# Editing a minibinder against the transcriptional regulator CtsR

Target sequence: MRFKNTSDHIEAYIKAILDQSGIVELQRSQLADTFQVVPSQINYVIKTRFTESRGYLVESKRGGGGYIRIGRIEFSSHHEMLRELLYSIGERVSQEIYEDILQLLVEQELMTKQEMNLLESVALDRVLGEEAPVVRANMLRQIIQEVDRKGK

Starting binder: RRRRRRRRYFREFWRVLRELFREIRRLGDRAILRFFRELFRGFFAGESIDDFLRLYRRYEPRVRRSPYFDFFRDIFQVFIYYYLRYYRR

This is the structural model for those sequences.
Amino acid sequence: MRFKNTSDHIEAYIKAILDQSGIVELQRSQLADTFQVVPSQINYVIKTRFTESRGYLVESKRGGGGYIRIGRIEFSSHHEMLRELLYSIGERVSQEIYEDILQLLVEQELMTKQEMNLLESVALDRVLGEEAPVVRANMLRQIIQEVDRKGK
Amino acid sequence: RRRRRRRRYFREFWRVLRELFREIRRLGDRAILRFFRELFRGFFAGESIDDFLRLYRRYEPRVRRSPYFDFFRDIFQVFIYYYLRYYRR
């Protein structure tokens, strides 16, 4: 793995900058010169190692400088707990459990009590109808994702 | 008032579930993991103790040969104990 070892070094270099600054702005040519590789290998590393699924946002600026901007996606301090909750929720959520989960979010300071009261009021069985457990599950997943994001 | 008591019970029960799920994931047994994912999804859907027992009976023959059968049974018993304590239906 000569190609893999160099790619690992490029990845580690970018991560070191991200750990210090939170954001990286680099020209592909500058990275290629630093690691003595062709620019296509830089593109390969960015596309495979710095993905949204791995917690990164990548922005490419066309024209001008031809640079890449990489940042970490900012999640709440409770990201692991929220992810576990999302994995646990299936296709249906009862009204009772929906309300209990919103209360948990308030207790964790991810939601205000007024926000909880409003979100409970629109998710009652009598409001959502026969498909309420399914609609509540979809609503709850969206709510959890929204409270997990900072800076929106 | 029932909402306040239930909200406190959910917080404690969820902590138990998180710990159980971490243990189950560490085990690496796919059938046991699938069982507990279905069990937890059933809980969030508002299913009853009878539904949980039915699910257990369906999976038990499948996991009986597993070296982790005692762990599977013990974790299910822990789930049922805390469910009855906090969410008796």

All structures and binding outcomes described here came from computation, not measurement.

## Step 1: arginine 6 to lysine, tyrosine 87 to phenylalanine, arginine 89 to valine

The binder's Arg6 formed a salt bridge with target Glu96. Its loop residue Tyr87 packed against target Ile97 and hydrogen-bonded to Asp100, while Arg89 had no steady partner. Predicted affinity was far lower, so the starting sequence remained the working design. No reliable pose emerged. Losing the tyrosine hydroxyl may have contributed, but the edits could not be separated.

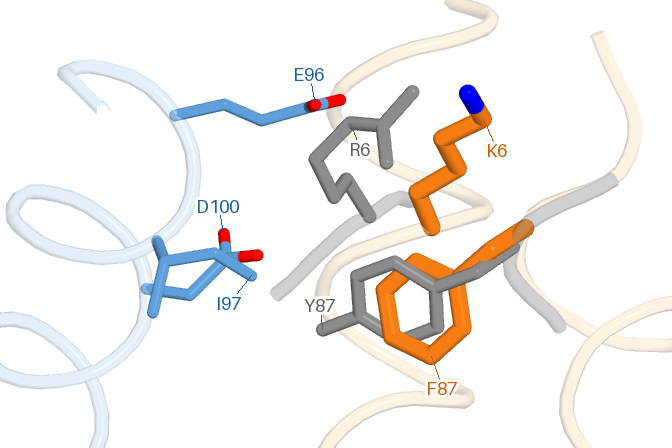
Arginine 6 to lysine and tyrosine 87 to phenylalanine near target Glu96, Ile97 and Asp100, with old side chains gray, new ones orange and target residues blue. Throughout, dashed lines are the polar contacts of just the one model drawn; some don't hold up in repeat predictions, and the text doesn't count them.

## Step 2: arginine 37 to alanine, arginine 41 to valine, tyrosine 87 to tryptophan

In helix 2, Arg37 grazed the target's Tyr87 and Arg41 lay against its Gly90. The binder's own Tyr87 still met target Ile97 and Asp100. The calculation strongly disfavored this variant and could not place it confidently. Tryptophan also lacks the hydroxyl, one possible cause among several.

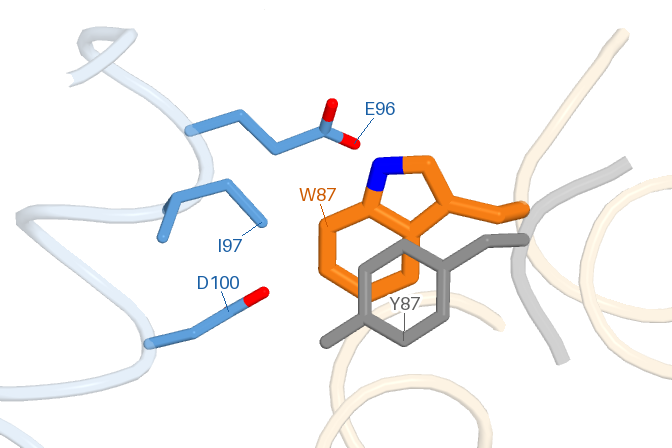
Tyrosine 87 to tryptophan, overlaid on the earlier pose near target Glu96, Ile97 and Asp100.

## Step 3: arginine 11 to phenylalanine

Arg11, in helix 1, paired with target Glu107. Predicted binding was essentially unchanged, and the edit was not kept. The ring packed against target Gln103, Leu104 and Glu107, perhaps offsetting the loss of both the salt bridge and the binder's Tyr87 hydrogen bond.

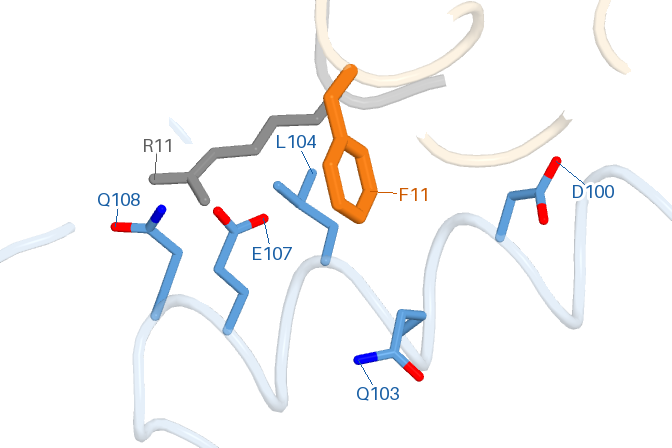
Arginine 11 to phenylalanine beside target Gln103, Leu104 and Glu107.

## Step 4: arginine 7 to tyrosine, phenylalanine 40 to tyrosine, alanine 45 to tyrosine

Arg7 touched target Gln103 and paired with Glu120, Phe40 brushed target Ser88, and Ala45 rested on target Arg92. The variant was expected to be a much weaker binder and was discarded. Without a dependable pose, lost charge and crowding were both only possible explanations.

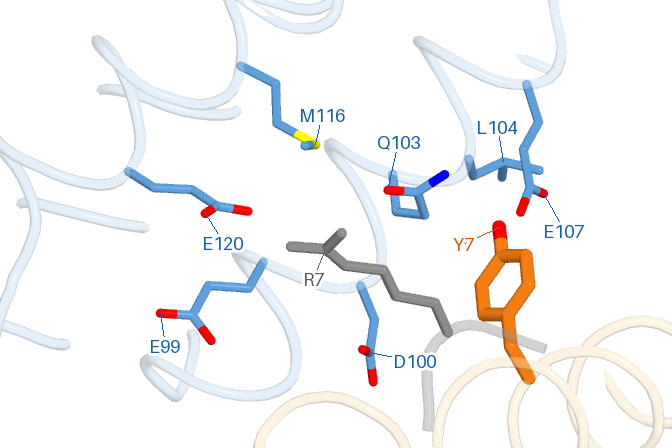
Arginine 7 to tyrosine, overlaid on the earlier pose near target Gln103 and Glu120.

## Step 5: phenylalanine 44 to arginine, alanine 45 to glycine, arginine 73 to leucine

Phe44 nestled among target Leu85, Ser88, Ile97 and Ile101, with a backbone hydrogen bond to Ser94. Ala45 met target Arg92, and Arg73 had no steady contact. Predicted binding was sharply reduced, no pose was convincing, and the edits were dropped. A charge in this largely nonpolar patch was probably costly, although glycine could also have loosened the helix.

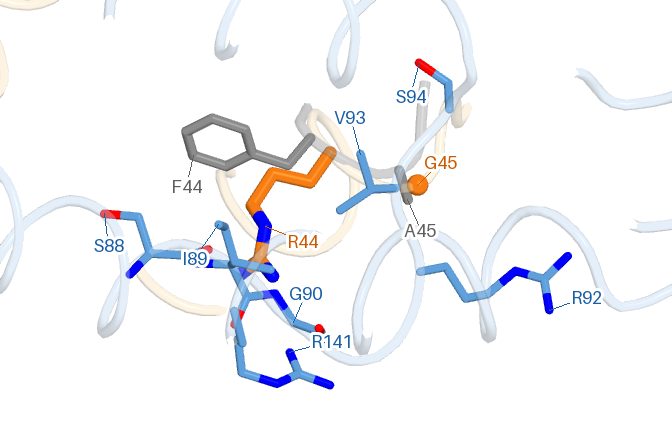
Phenylalanine 44 to arginine and alanine 45 to glycine, overlaid on the earlier pose near target Ser88, Arg92 and Ser94.

## Step 6: arginine 41 to histidine

Arg41 lay against Gly90 in a target loop. The modelled interface improved, and this variant became the working design. His41 touched the same glycine, while the pose shifted and the binder's Arg3 lost its salt bridge to target Glu99. A compact ring may suit this loop, but the contacts did not explain the gain.

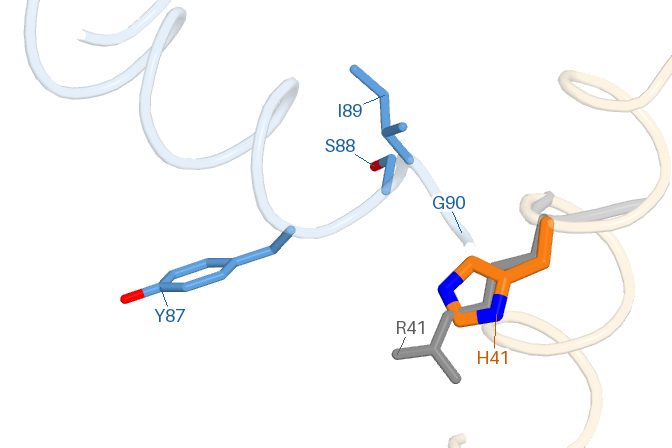
Arginine 41 to histidine beside target residues Tyr87 through Gly90.

## Step 7: arginine 7 to lysine, arginine 37 to tyrosine, phenylalanine 43 to leucine

Arg7 now lacked a steady partner, Arg37 skimmed target Tyr87, and Phe43 packed against target Ile97. Predicted affinity was much lower, and the working design stood. No trustworthy pose was available to show why.

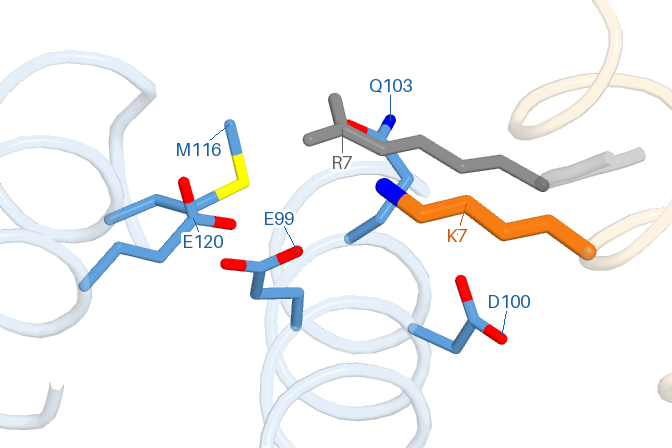
Arginine 7 to lysine, overlaid on the earlier pose near target Asp100, Gln103 and Glu120.

## Step 8: tryptophan 14 to phenylalanine, arginine 18 to serine, arginine 25 to glutamate

Trp14 covered target Glu84, Leu85 and Ser88. Arg18 touched target Phe75 and Met81 and paired with Glu84, while Arg25 had no steady contact. The calculation disfavored the combination, which was set aside. In a shifted pose, Phe14 traded target Ser88 for Phe75, and Ser18 retained only Phe75. The smaller ring may have fitted less well, or removing two positive charges may have hurt on this acidic surface.

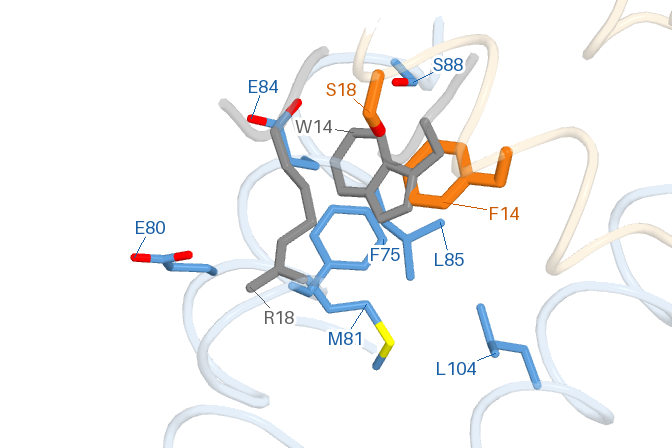
Tryptophan 14 to phenylalanine and arginine 18 to serine near target Phe75, Glu84 and Leu85.

## Step 9: arginine 11 to tryptophan, arginine 25 to tyrosine, tyrosine 86 to asparagine

Of these residues, only Arg11 had a steady partner, target Glu107. Predicted binding was reduced, and the edits were not retained. The pose moved, no new side chain engaged the target, and the binder's Phe10 lost contact with target Asp100. Unlike in step 3, no new packing replaced the salt bridge, which may have mattered.

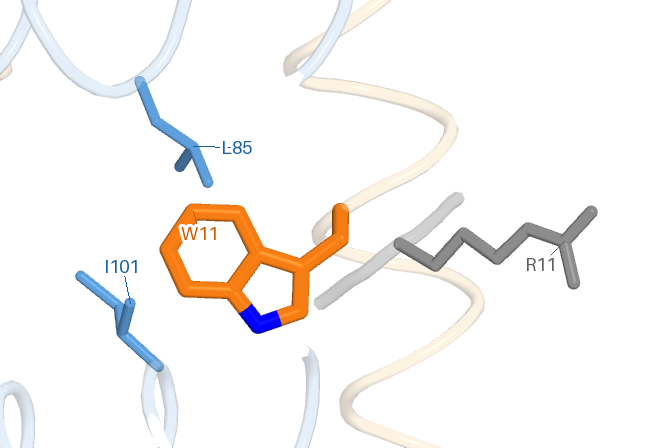
Arginine 11 to tryptophan with target Leu85 and Ile101.

## Step 10: glutamate 19 to tryptophan, arginine 37 to tyrosine, phenylalanine 40 to leucine

Glu19 packed against target Ile73, while Arg37 and Phe40 only brushed target Tyr87 and Ser88, respectively. Predicted affinity was higher, and all three edits entered the working design. Trp19 had no steady partner, and the other two contacts stayed marginal. Elsewhere, the binder's Arg8 gained a salt bridge to target Glu96, so the benefit may have been indirect.

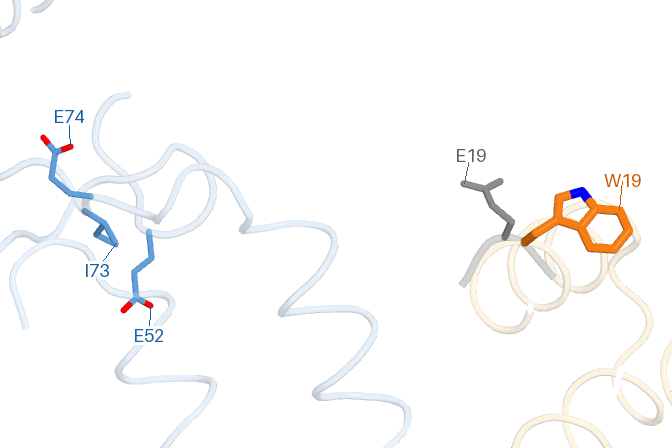
Glutamate 19 to tryptophan near target Glu52, Ile73 and Glu74.

## Step 11: arginine 8 to methionine

Arg8 now formed salt bridges with target Glu96 and Asp100. The modelled interface deteriorated, so arginine stayed. Met8 made no steady contact, although the binder's Arg7 reached target Gln103. Positive charge near these carboxylates was probably useful.

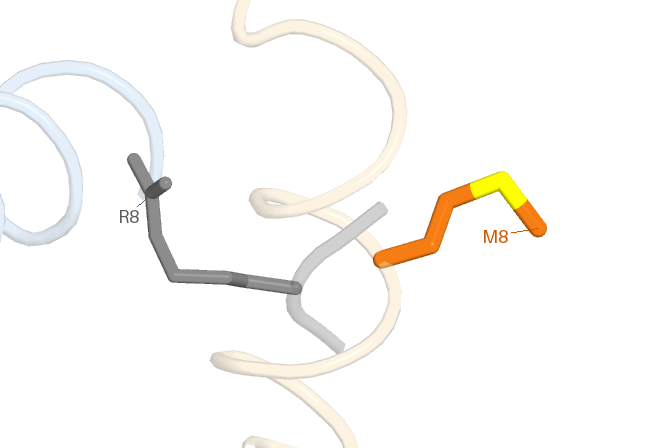
Arginine 8 to methionine, with no target residue close enough to draw.

## Step 12: arginine 8 to lysine, phenylalanine 10 to isoleucine, arginine 18 to tyrosine

Arg8 paired with target Glu96 and Asp100, Phe10 packed against target Asp100, Ile101 and Leu104, and Arg18 met target Met81 and Glu84. The variant was expected to be a weaker binder and was dropped. As the pose shifted, Lys8 disengaged and Ile10 kept only Asp100. Tyr18 gained packing and hydrogen bonds to target Ser76 and Glu80, apparently too little to offset the losses.

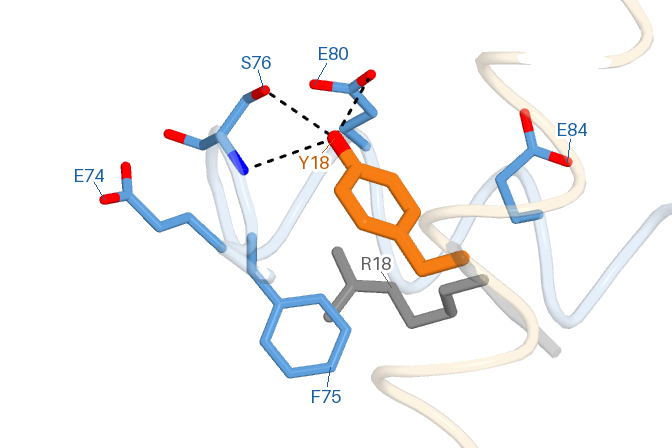
Arginine 18 to tyrosine among target Phe75, Ser76, Glu80 and Glu84.

## Step 13: leucine 40 to asparagine

Leu40 made only glancing contact with target Ser88. Predicted binding was greatly reduced, no credible pose remained, and leucine was retained. So slight a contact could hardly explain this. Leucine may instead have supported the binder's core or helix 2, roles that suit polar asparagine poorly.

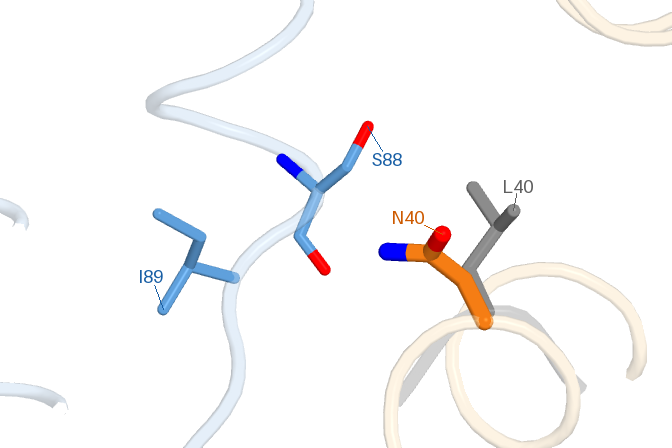
Leucine 40 to asparagine, overlaid on the earlier pose near target Ser88 and Ile89.

## Step 14: phenylalanine 43 to leucine

Phe43 rested on target Ile97. The calculation showed no real preference, so phenylalanine stayed. Leu43 scarcely reached Ile97, and the shifted pose cost the binder's Arg8 its Glu96 salt bridge. New packing by binder Arg7, Trp14 and Phe21 may have compensated.

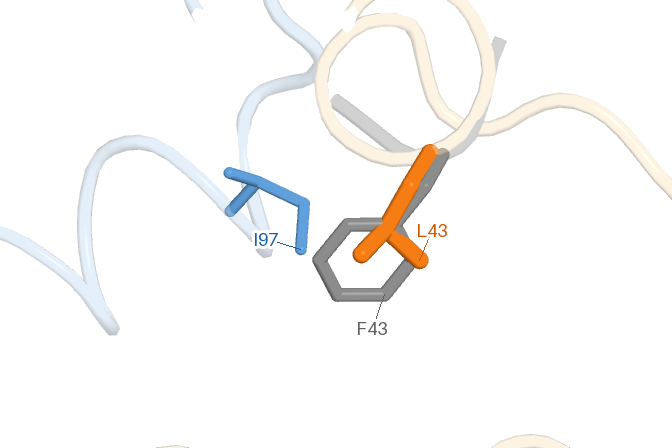
Phenylalanine 43 to leucine beside target Ile97.

## Step 15: arginine 2 to glutamate, arginine 18 to lysine, phenylalanine 44 to histidine

Arg2 had no steady partner, Arg18 met target Met81 and Glu84, and Phe44 filled the patch around target Ile97. Predicted affinity was about the same, and the working design was kept. The pose shifted and Lys18 disengaged. His44 lost target Leu85 and Ile101 but hydrogen-bonded to Ser88 and preserved the Ser94 backbone bond, suggesting that a polar ring could serve here.

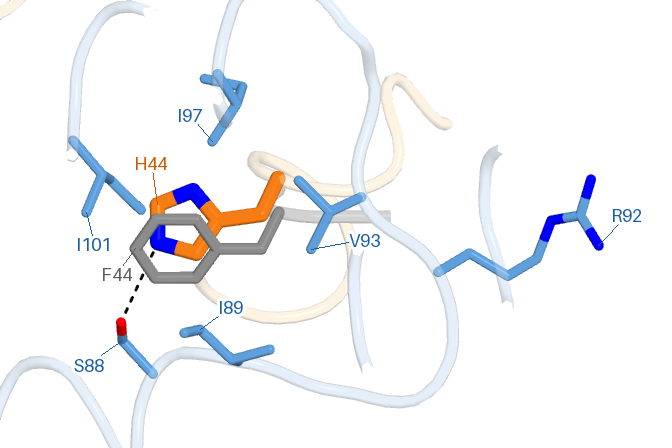
Phenylalanine 44 to histidine among target Ser88, Ile89, Ile97 and Ile101.

## Step 16: tryptophan 14 to valine, tyrosine 37 to methionine, histidine 41 to leucine

Trp14 covered target Glu84, Leu85 and Ser88, Tyr37 grazed target Tyr87, and His41 touched target Gly90. The variant was strongly disfavored by the calculation and discarded. Its pose was unresolved, and any of the three lost rings could have been responsible.

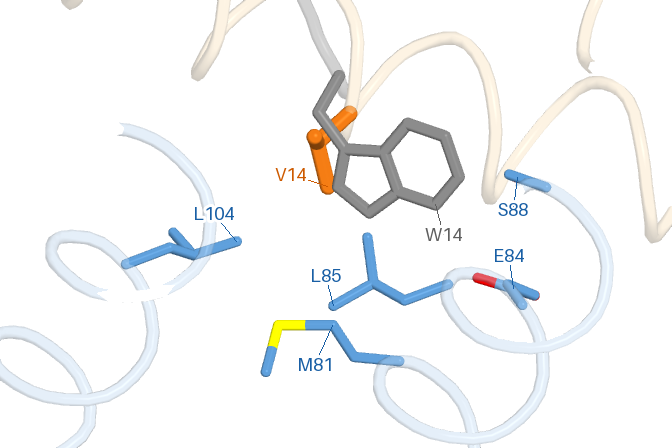
Tryptophan 14 to valine near target Glu84, Leu85 and Ser88.

## Step 17: phenylalanine 10 to isoleucine

Phe10 packed against target Asp100, Ile101 and Leu104. Predicted affinity was lower, so the ring stayed. Ile10 reached the same residues in a shifted pose, leaving the loss unexplained by contacts alone. A flat ring may fit this target helix better than a branched side chain.

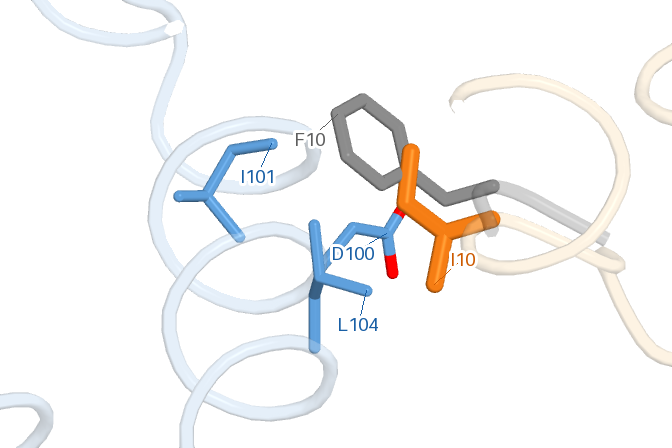
Phenylalanine 10 to isoleucine against target Asp100, Ile101 and Leu104.

## Step 18: arginine 15 to valine, arginine 18 to serine, phenylalanine 71 to leucine

Arg18 touched target Met81 and paired with Glu84, while Arg15 and Phe71 had no steady contacts. Predicted binding was greatly improved, and all three edits were adopted. Val15 packed against target Ile73 and Ser18 against target Phe75, while Leu71 remained without a partner. Binder Arg3 and Arg6 paired with target Glu99 as Arg8 let go. Shorter side chains may have let helix 1 settle into its new pose, but no single edit could be credited.

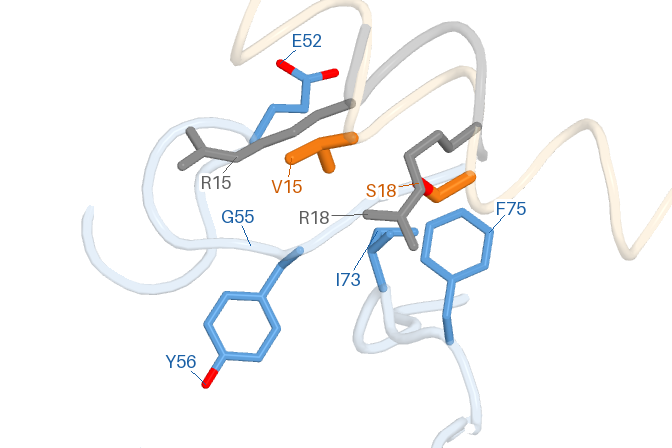
Arginine 15 to valine and arginine 18 to serine near target Ile73 and Phe75.

## The final design

Step 18 gave the best design, which combined the edits of steps 6, 10 and 18. Its interface was confidently modelled, and its predicted affinity was far higher than at the start.

Final binder: RRRRRRRRYFREFWVVLSWLFREIRRLGDRAILRFFYELLHGFFAGESIDDFLRLYRRYEPRVRRSPYFDLFRDIFQVFIYYYLRYYRR

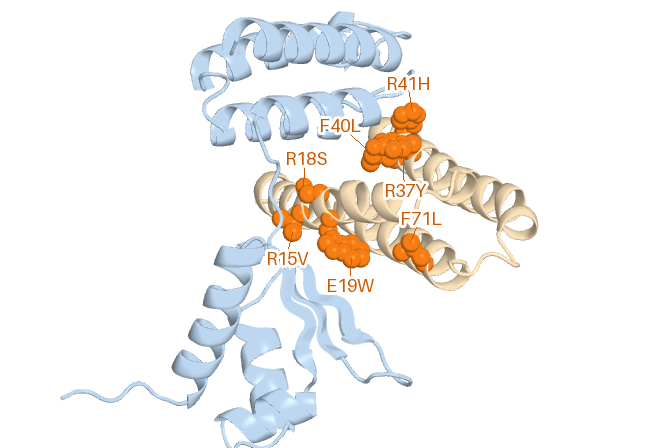
The final complex, with the target pale blue, the binder pale orange and side chains differing from the start as orange spheres.

## What CtsR wants from a binder

The predictions favored aromatic contacts bordered by positive charge. Binder Phe10, Trp14 and Phe44 covered the target's nonpolar patch of Leu85, Ile97, Ile101 and Leu104. Binder arginines 3, 6, 7, 11 and 25 met target Glu84, Glu99, Asp100, Glu107 and Glu120, although individual salt bridges proved exchangeable.

At the edges, the calculations favored histidine at binder position 41 and, as part of a combined edit, small residues at 15 and 18. Binder Tyr37, Tyr86 and Tyr87 supplied hydrogen bonds to target Glu84, Asp100 and Ser94, respectively.

Single edits argued against asparagine at binder position 40, isoleucine at 10 and methionine at 8. With less certainty, combined edits argued against shrinking the binder's Trp14, replacing its Tyr87 or putting arginine at position 44.